# Designing a minibinder for a DUF222 protein

The target is a DUF222 domain-containing protein from Nocardiaceae.

Target sequence: MAAPVVSLDALITAAREENRHAARKIAACYDFHLACIAQDAKHRQYSRYGRTEMALALSCSATVAEAYVSVGVALHTRLPLLKTAFEAGDIDLPRVTHSPTEP

Starting binder sequence: GIDLSNPEIRREMMELLPAILGNELAHYVREVRRARREARERGVSPRALRRILRILRRLFREDVREVLRIMRRVEAAAQ

This is the structural model for those sequences.
């Protein structure tokens, strides 16, 4: 069999892009969470369906959506160095970079 | 990857990784509850339910093991 055509640079780039997509997904979950909080405060009620809407949009379970929000809050409020590394595609963490739809 | 020689990175990792473990536990508990509820509603045999629960527990253990492995790497980088 001839040597692989795909270069190491292509593999590294693909892995970084996958990680960057996970970071954008987490940031979007965080932003939607903030919107739900603002809506709840404005209407003096609990938005029970915000996690369900997020889960449907991401094709994942409500529990996975809650995990994304939890990680998003930590990164965006307490963990600035990890947030920067995650947005750059440098982090591959369990349950943060996995597909939202798992068997 | 990330630079584990940076003590601020290690501090942030040791805050994030326990939160991830908490998320894994919450996910496992909800999946067990969902499996039991669906088994009651659909009349799934006790044998089939036990098999499903065994799989869920195995997946949970593997996820936890992976996170703990990463935590050990963070601690080792501090040596």
């Amino acid at each position: 069999m001839a040597a692989p055509v795909v270069s190491l640079d292509a593999l590294i780039t693909a892995a970084r892009e996958e990680n960057r997509h996970a970071a954008r997904k987490i940031a979007a979950c965080y932003d939607f969470h903030l919107a739900c909080i603002a809506q709840d405060a404005k209407h003096r009620q609990y938005s029970r369906y915000g996690r369900t809407e997020m889960a449907l949009a991401l094709s994942c379970s409500a529990t996975v959506a809650e995990a994304y929000v939890s990680v998003g809050v930590a990164l965006h409020t307490r963990l600035p160095l990890l947030k920067t590394a995650f947005e750059a595609g440098d982090i591959d963490l369990p349950r943060v970079t996995h597909s939202p739809t798992e068997p | 990857g990330i630079d584990l020689s940076n003590p601020e990175i290690r501090r942030e990792m040791m805050e994030l990784l326990p939160a991830i473990l908490g998320n894994e536990l919450a996910h496992y508990v909800r999946e067990v509850r969902r499996a039991r509820r669906e088994a009651r509603e659909r009349g799934v045999s006790p044998r089939a339910l036990r098999r499903i629960l065994r799989i869920l527990r195995r997946l949970f253990r593997e996820d936890v093991r992976e996170v703990l492995r990463i935590m050990r790497r963070v601690e080792a980088a501090a040596q």

Every verdict on binding here, like every structure, comes from a computed prediction of the interface rather than a measurement.

## Candidate 1

Problem: Glu15, in the binder's first helix, forms a salt bridge with target Arg78 and rests against Leu79. What does E15F do?

Solution: The candidate is expected to be a weaker binder than the starting design, which remains the current lead. It has no reliable modelled pose, but losing the charge pair is a plausible cause.

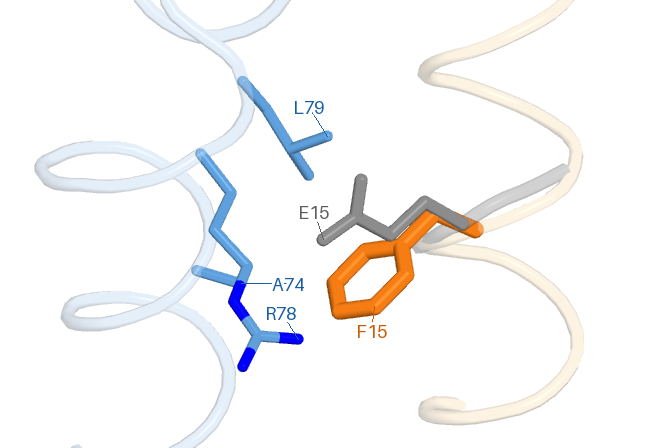
E15F beside target Ala74, Arg78 and Leu79, with the old side chain gray, the new one orange and target residues blue. The close-ups each come from a single predicted structure, whose polar contacts are dashed; a bond that most other predictions lack is treated as absent in the text.

## Candidate 2

Problem: Ile9, in the binder's first helix, touches target Leu81. How does I9A compare?

Solution: A weaker binder is expected, and its placement is uncertain. Alanine is probably too short to cover the target's leucine.

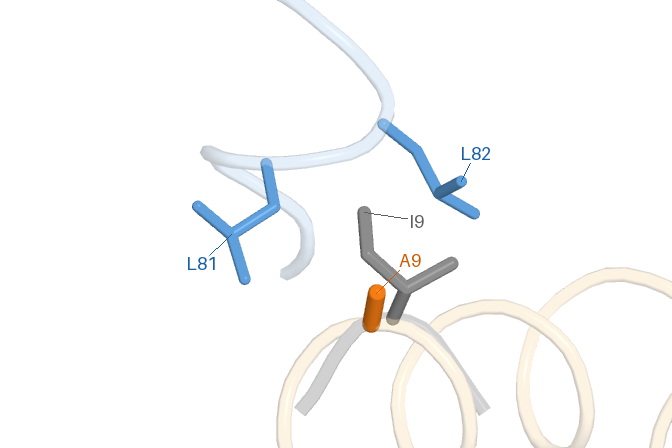
I9A near target Leu81 and Leu82.

## Candidate 3

Problem: Glu12, in the binder's first helix, lies against target Leu79, Leu81 and Leu82, hydrogen-bonding to the backbone of the last two. What follows from E12D?

Solution: This is expected to be a far weaker binder, with no dependable pose. Aspartate keeps the charge but is one carbon shorter, so it may not reach those backbone groups.

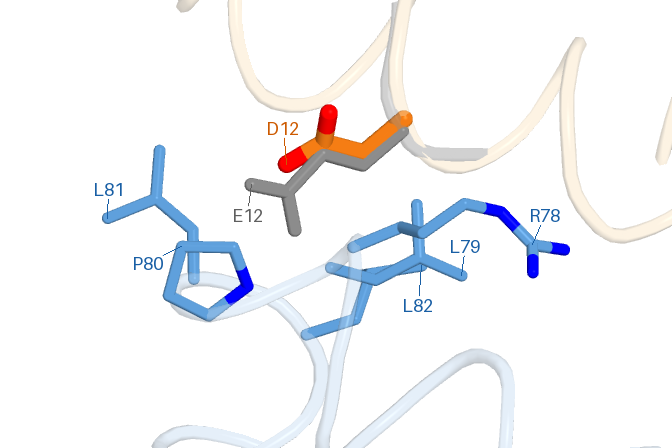
E12D overlaid on the earlier pose, beside target Leu79, Leu81 and Leu82.

## Candidate 4

Problem: Ile2, in the binder's opening loop, contacts target Ile91. What is the effect of I2L?

Solution: Predicted binding is about the same, so the current lead stays. Leucine touches target Ile91 and Leu82, and binder Leu16 gains target Leu93. Either hydrophobic shape seems to suit this spot.

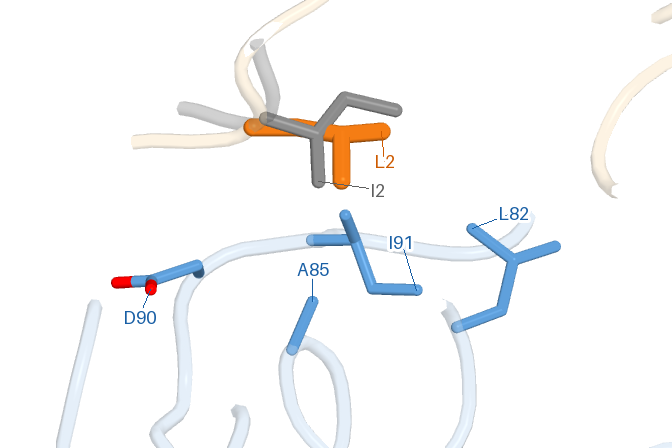
I2L near target Leu82, Ala85, Asp90 and Ile91.

## Candidate 5

Problem: Binder Glu12 bonds to the target backbone at Leu81 and Leu82, while binder Leu16, a turn along, meets target Val71, Leu79 and Leu82. How does E12I/L16F fare?

Solution: The pair is expected to give a much weaker binder, with no trustworthy pose. Isoleucine cannot make glutamate's hydrogen bonds and phenylalanine may crowd the patch, but their effects cannot be separated.

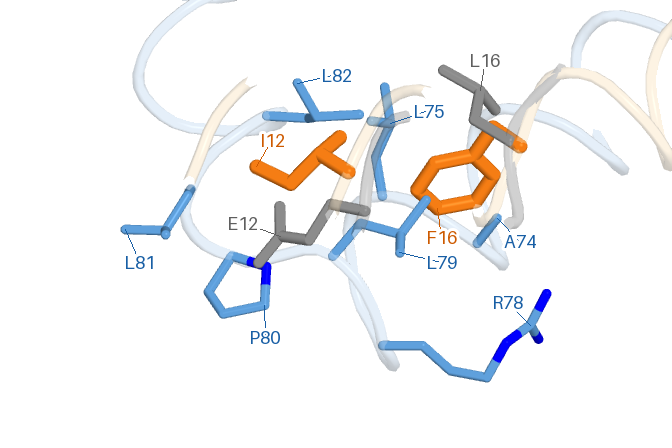
E12I/L16F overlaid on the earlier pose, near target Leu75, Leu79, Leu81 and Leu82.

## Candidate 6

Problem: In the binder's first helix, Glu12 holds the target backbone and Ile20 touches target Val96. What happens with E12D/I20T?

Solution: A far weaker binder is expected, and it cannot be placed reliably. E12D alone produces a large predicted loss, so threonine's contribution is unknown.

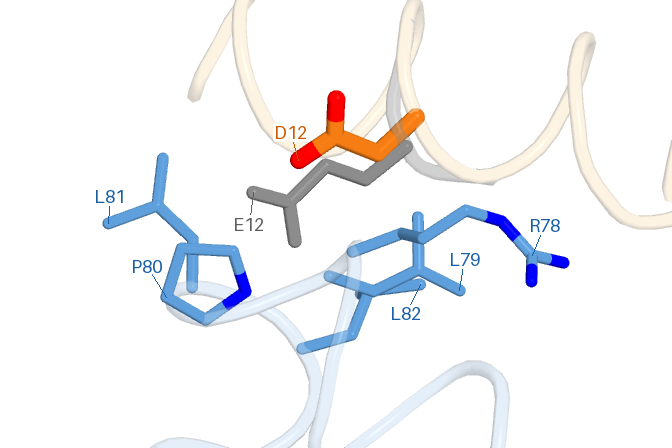
E12D set on the earlier pose, with target Arg78 through Leu82.

## Candidate 7

Problem: Ile70, in the binder's second helix, only grazes target Leu93 and Pro94. What does I70R bring?

Solution: It is expected to be a far stronger binder and becomes the current lead. Arg70 forms a salt bridge with target Asp92, while binder Leu16, Ala19 and Ile20 gain target Leu75, Val71 and Leu93, respectively. A long, positive side chain probably suits this acidic spot on the target loop better than a marginal hydrophobic contact.

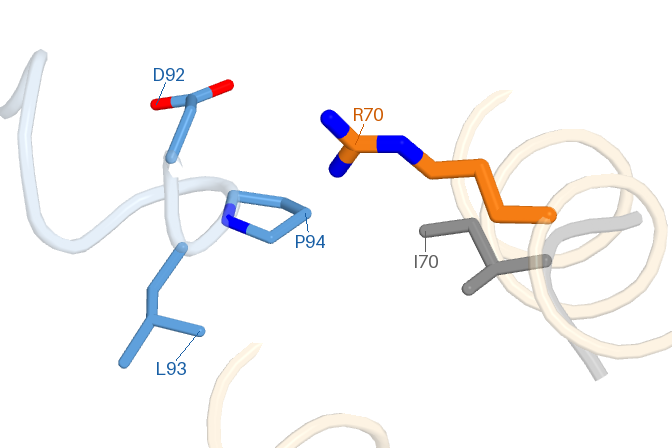
I70R beside target Asp92, Leu93 and Pro94.

## Candidate 8

Problem: Binder Glu12 bonds to the target backbone. His27, on the same helix, contacts target Val64 and Arg95 and hydrogen-bonds to the latter's backbone. How does E12Y/H27L compare?

Solution: The expectation is a much weaker binder, without a credible pose. Both replacements may break backbone hydrogen bonds, and this pair alone cannot apportion the loss.

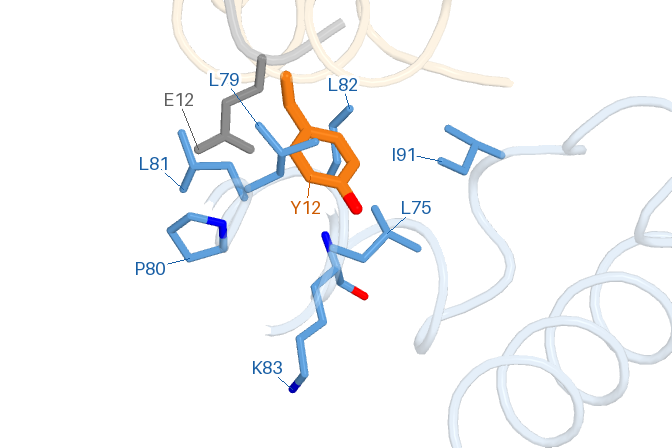
E12Y overlaid on the earlier pose, near target Leu79, Leu81, Leu82 and Ile91.

## Candidate 9

Problem: In the binder's first helix, Ala19 touches target Val71. Binder Arg30 contacts target Ser61 and Val64, bonds to the Ser59 backbone and pairs with Glu102. What comes of A19L/R30I?

Solution: Expected binding hardly changes, and neither replacement is kept. Leu19 still meets target Val71, while Ile30 touches target Ser61 and Pro100. The arginine's polar contacts appear dispensable, unless the new packing offsets their loss.

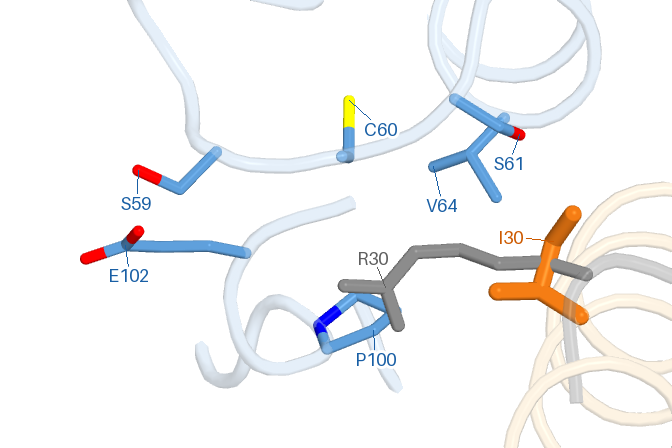
R30I among target Ser59, Ser61, Val64, Pro100 and Glu102.

## Candidate 10

Problem: Arg37, late in the binder's first helix, brushes target Glu102. What does R37P do?

Solution: A comparable binder is expected, and the current lead stands. Proline makes no lasting target contact, and the pose shifts. Binder Leu59 and Asp63 gain target His98, perhaps balancing hydrophobic contacts lost by binder Leu16, Ala19 and Ile20.

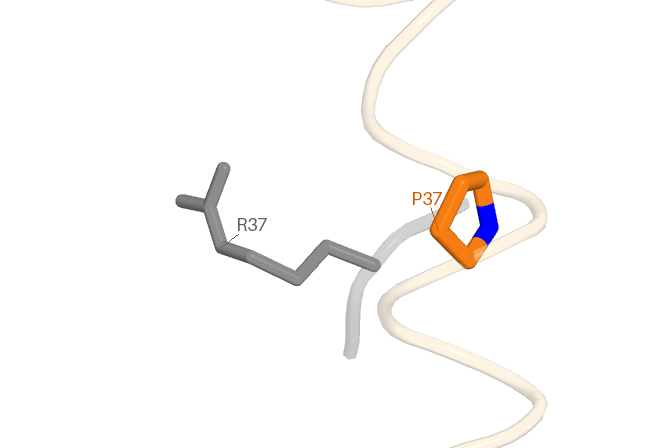
R37P with the old binder laid onto the new pose and no target residue close enough to draw.

## Candidate 11

Problem: Gly1, at the tip of the binder's opening loop, lightly touches target Arg16 and Asp90. How does G1N fare?

Solution: Predicted strength stays level, so glycine remains. Asparagine skims the same residues, probably too lightly to matter. Some contacts elsewhere lapse, including binder Arg30's salt bridge, without evident cost.

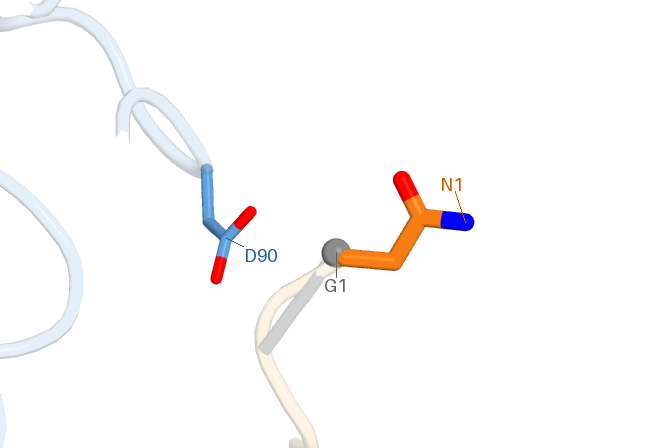
G1N beside target Asp90.

## Candidate 12

Problem: Binder Ile9 rests on target Leu81. What is the effect of I9Y?

Solution: The candidate is expected to bind about equally well and is not adopted. Tyrosine keeps the contact with target Leu81, while other contacts come and go. Together with I9A, this suggests that the position needs bulk more than a particular shape.

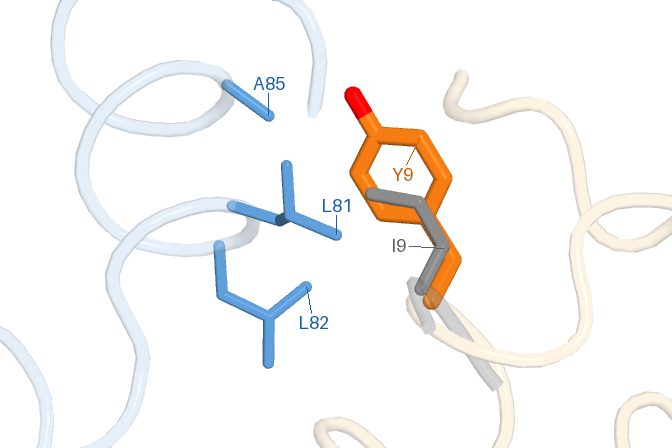
I9Y near target Leu81, Leu82 and Ala85.

## Candidate 13

Problem: Binder Gly1 grazes target Arg16 and Asp90, and binder Arg37 grazes target Glu102. What follows from G1A/R37W?

Solution: Little change in binding is predicted, and the current lead holds. The pose shifts, with alanine just reaching target Asp90 and tryptophan finding no steady partner. Both positions seem peripheral.

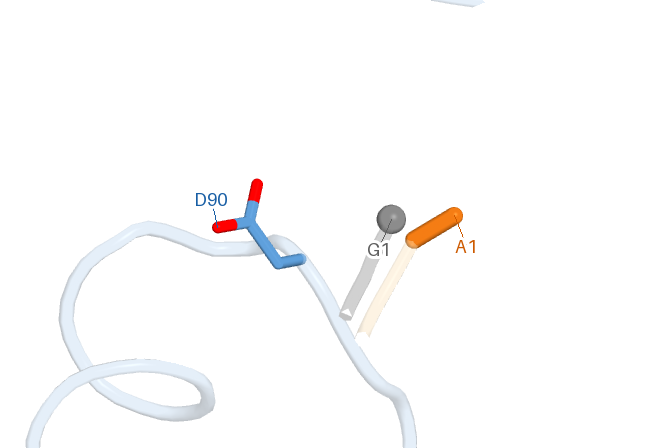
G1A beside target Asp90.

## Candidate 14

Problem: Glu24, in the binder's first helix, lies against target Arg95. How does E24V compare?

Solution: It is expected to be a similar binder, leaving the current lead in place. Valine meets target Val96 in a shifted pose, possibly compensating for packing lost by binder Leu16, Ala19 and Ile20.

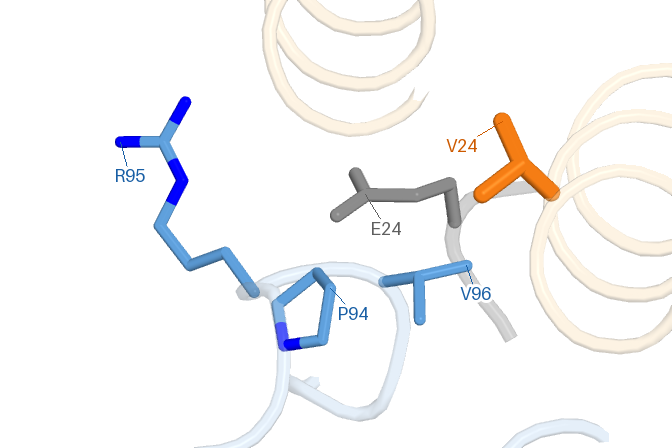
E24V near target Pro94, Arg95 and Val96.

## Candidate 15

Problem: In the current lead, Glu15 touches target Leu79, and binder Arg30 pairs with target Glu102. What happens when E15R/R30E reverses both charges?

Solution: A far weaker binder is expected, with its pose unresolved. Arg15 may repel target Arg78, and Glu30 may repel target Glu102, but neither replacement is tested alone.

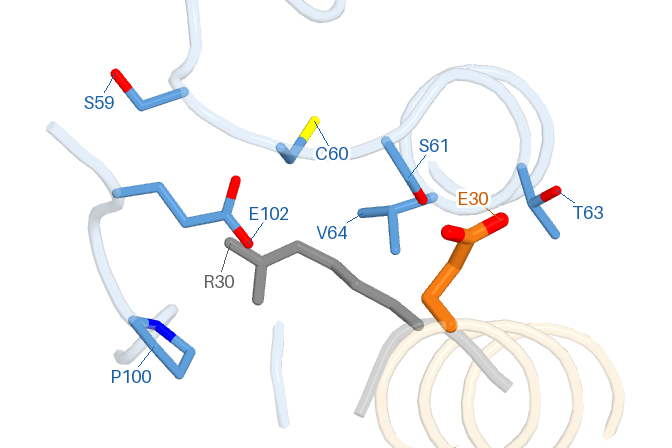
R30E overlaid on the earlier pose, near target Ser59, Ser61, Thr63 and Glu102.

## Candidate 16

Problem: Binder Arg30 reaches target Ser59, Ser61, Val64 and Glu102. What does R30S do?

Solution: This replacement is expected to make a far stronger binder, and it joins I70R in the current lead. Ser30 hydrogen-bonds to target Ser61, and binder Arg33 gains a hydrogen bond to target Thr63. A small polar side chain may let the helix settle while supplying a bond that isoleucine cannot.

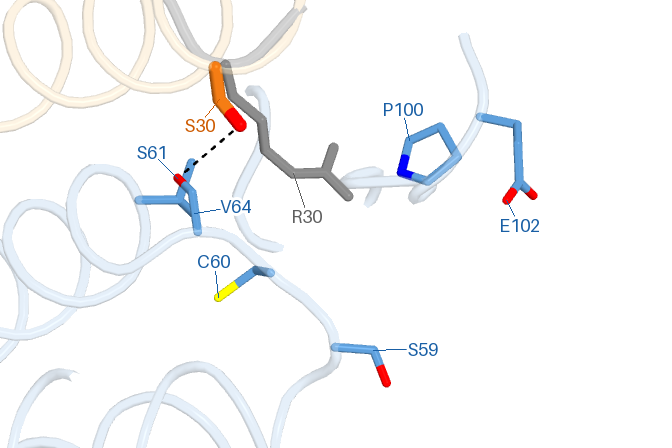
R30S among target Ser59, Ser61, Val64 and Glu102.

## Candidate 17

Problem: Binder His27 now sits against target Val64, Tyr68 and Arg95, bonding to the Arg95 backbone. How does H27E fare?

Solution: The result is expected to be a much weaker binder and is set aside. Glutamate still touches target Val64 and Arg95 and hydrogen-bonds to Tyr68, but the backbone bond disappears, as does binder Asn23's bond to target Pro94. The likely reason is that histidine can donate a hydrogen bond to a backbone carbonyl, whereas charged glutamate cannot.

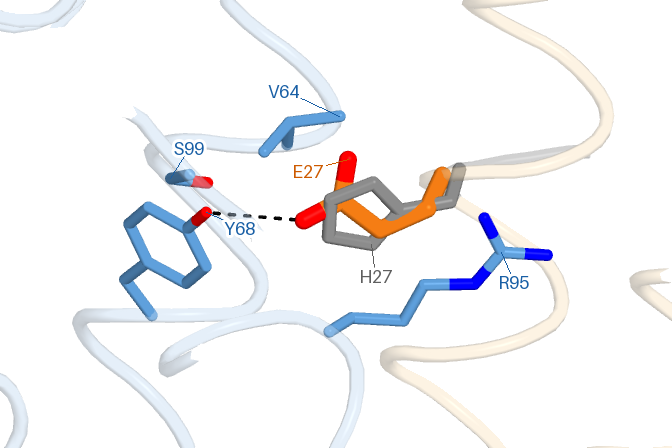
H27E beside target Val64, Tyr68, Arg95 and Ser99.

## Candidate 18

Problem: Binder Glu24 touches target Arg95, while Arg65, in the binder's second helix, has no persistent target contact. What comes of E24V/R65G?

Solution: A stronger binder is expected, and both replacements enter the current lead. Val24 only brushes target Pro94 and Arg95, and Gly65 has no steady partner. Elsewhere, binder Glu15 pairs with target Arg78 and binder Ile9 gains target Leu82. The local contacts do not explain the gain. E24V alone is neutral in an earlier background, so neither replacement can take the credit.

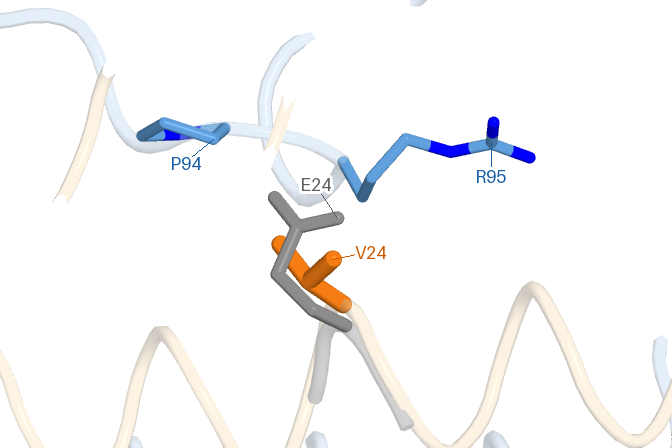
E24V beside target Pro94 and Arg95.

## Candidate 19

Problem: Binder Glu12 still lies among target Leu79, Leu81 and Leu82, with its backbone hydrogen bonds. What does E12Y do alone?

Solution: It is expected to be a far weaker binder, lacks a reliable pose and is not kept. Tyrosine's ring probably cannot reproduce the fit and bonding of glutamate's carboxylate.

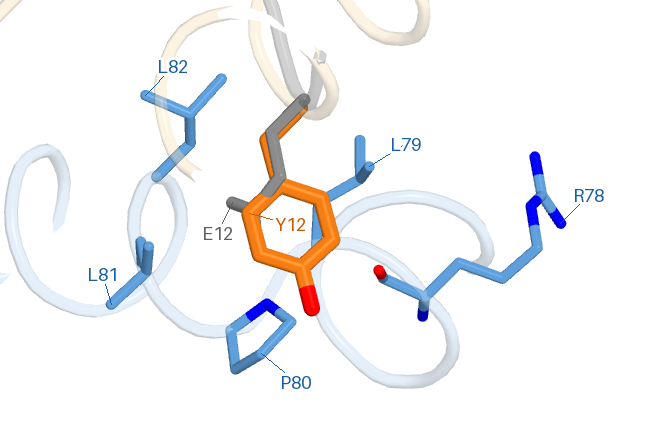
E12Y overlaid on the earlier pose, with target Arg78 through Leu82.

## The resulting design

The best design overall is candidate 18, which carries E24V/R30S/R65G/I70R. It has a confidently modelled interface and is expected to be a far stronger binder than the start.

Final sequence: GIDLSNPEIRREMMELLPAILGNVLAHYVSEVRRARREARERGVSPRALRRILRILRRLFREDVGEVLRRMRRVEAAAQ

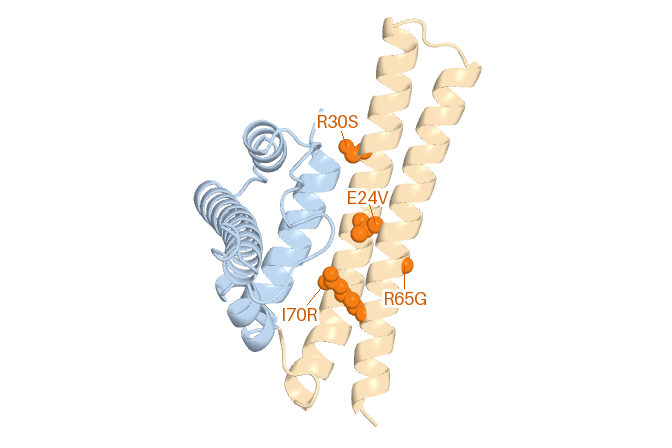
The whole final complex, with the target pale blue, the binder pale orange and side chains that differ from the start as orange spheres.

## What this target wants from a binder

The predictions favor hydrogen bonds to the target's backbone, supported by hydrophobic packing. Binder Glu12 bonds to target Leu81 and Leu82, while binder Asn23 and His27 engage the target loop at Pro94 and Arg95. Sizeable hydrophobic side chains at binder positions 2, 9, 13, 16 and 20 cover the target's leucine-rich surface.

They also favor a small polar serine at binder position 30, facing target Ser61, and arginine at binder position 70, facing target Asp92. Acidic binder residues complement the target's arginines, with Glu15 meeting Arg78, and Glu31 and Asp63 meeting Arg95. Binder Val24 and Gly65 are favored as a pair, while positions 1 and 37 tolerate the replacements tried.

On the binder, the predictions argue against replacing Glu12, even with aspartate, and against alanine at 9, phenylalanine at 15, glutamate at 27, or reversing the charges at 15 and 30 together.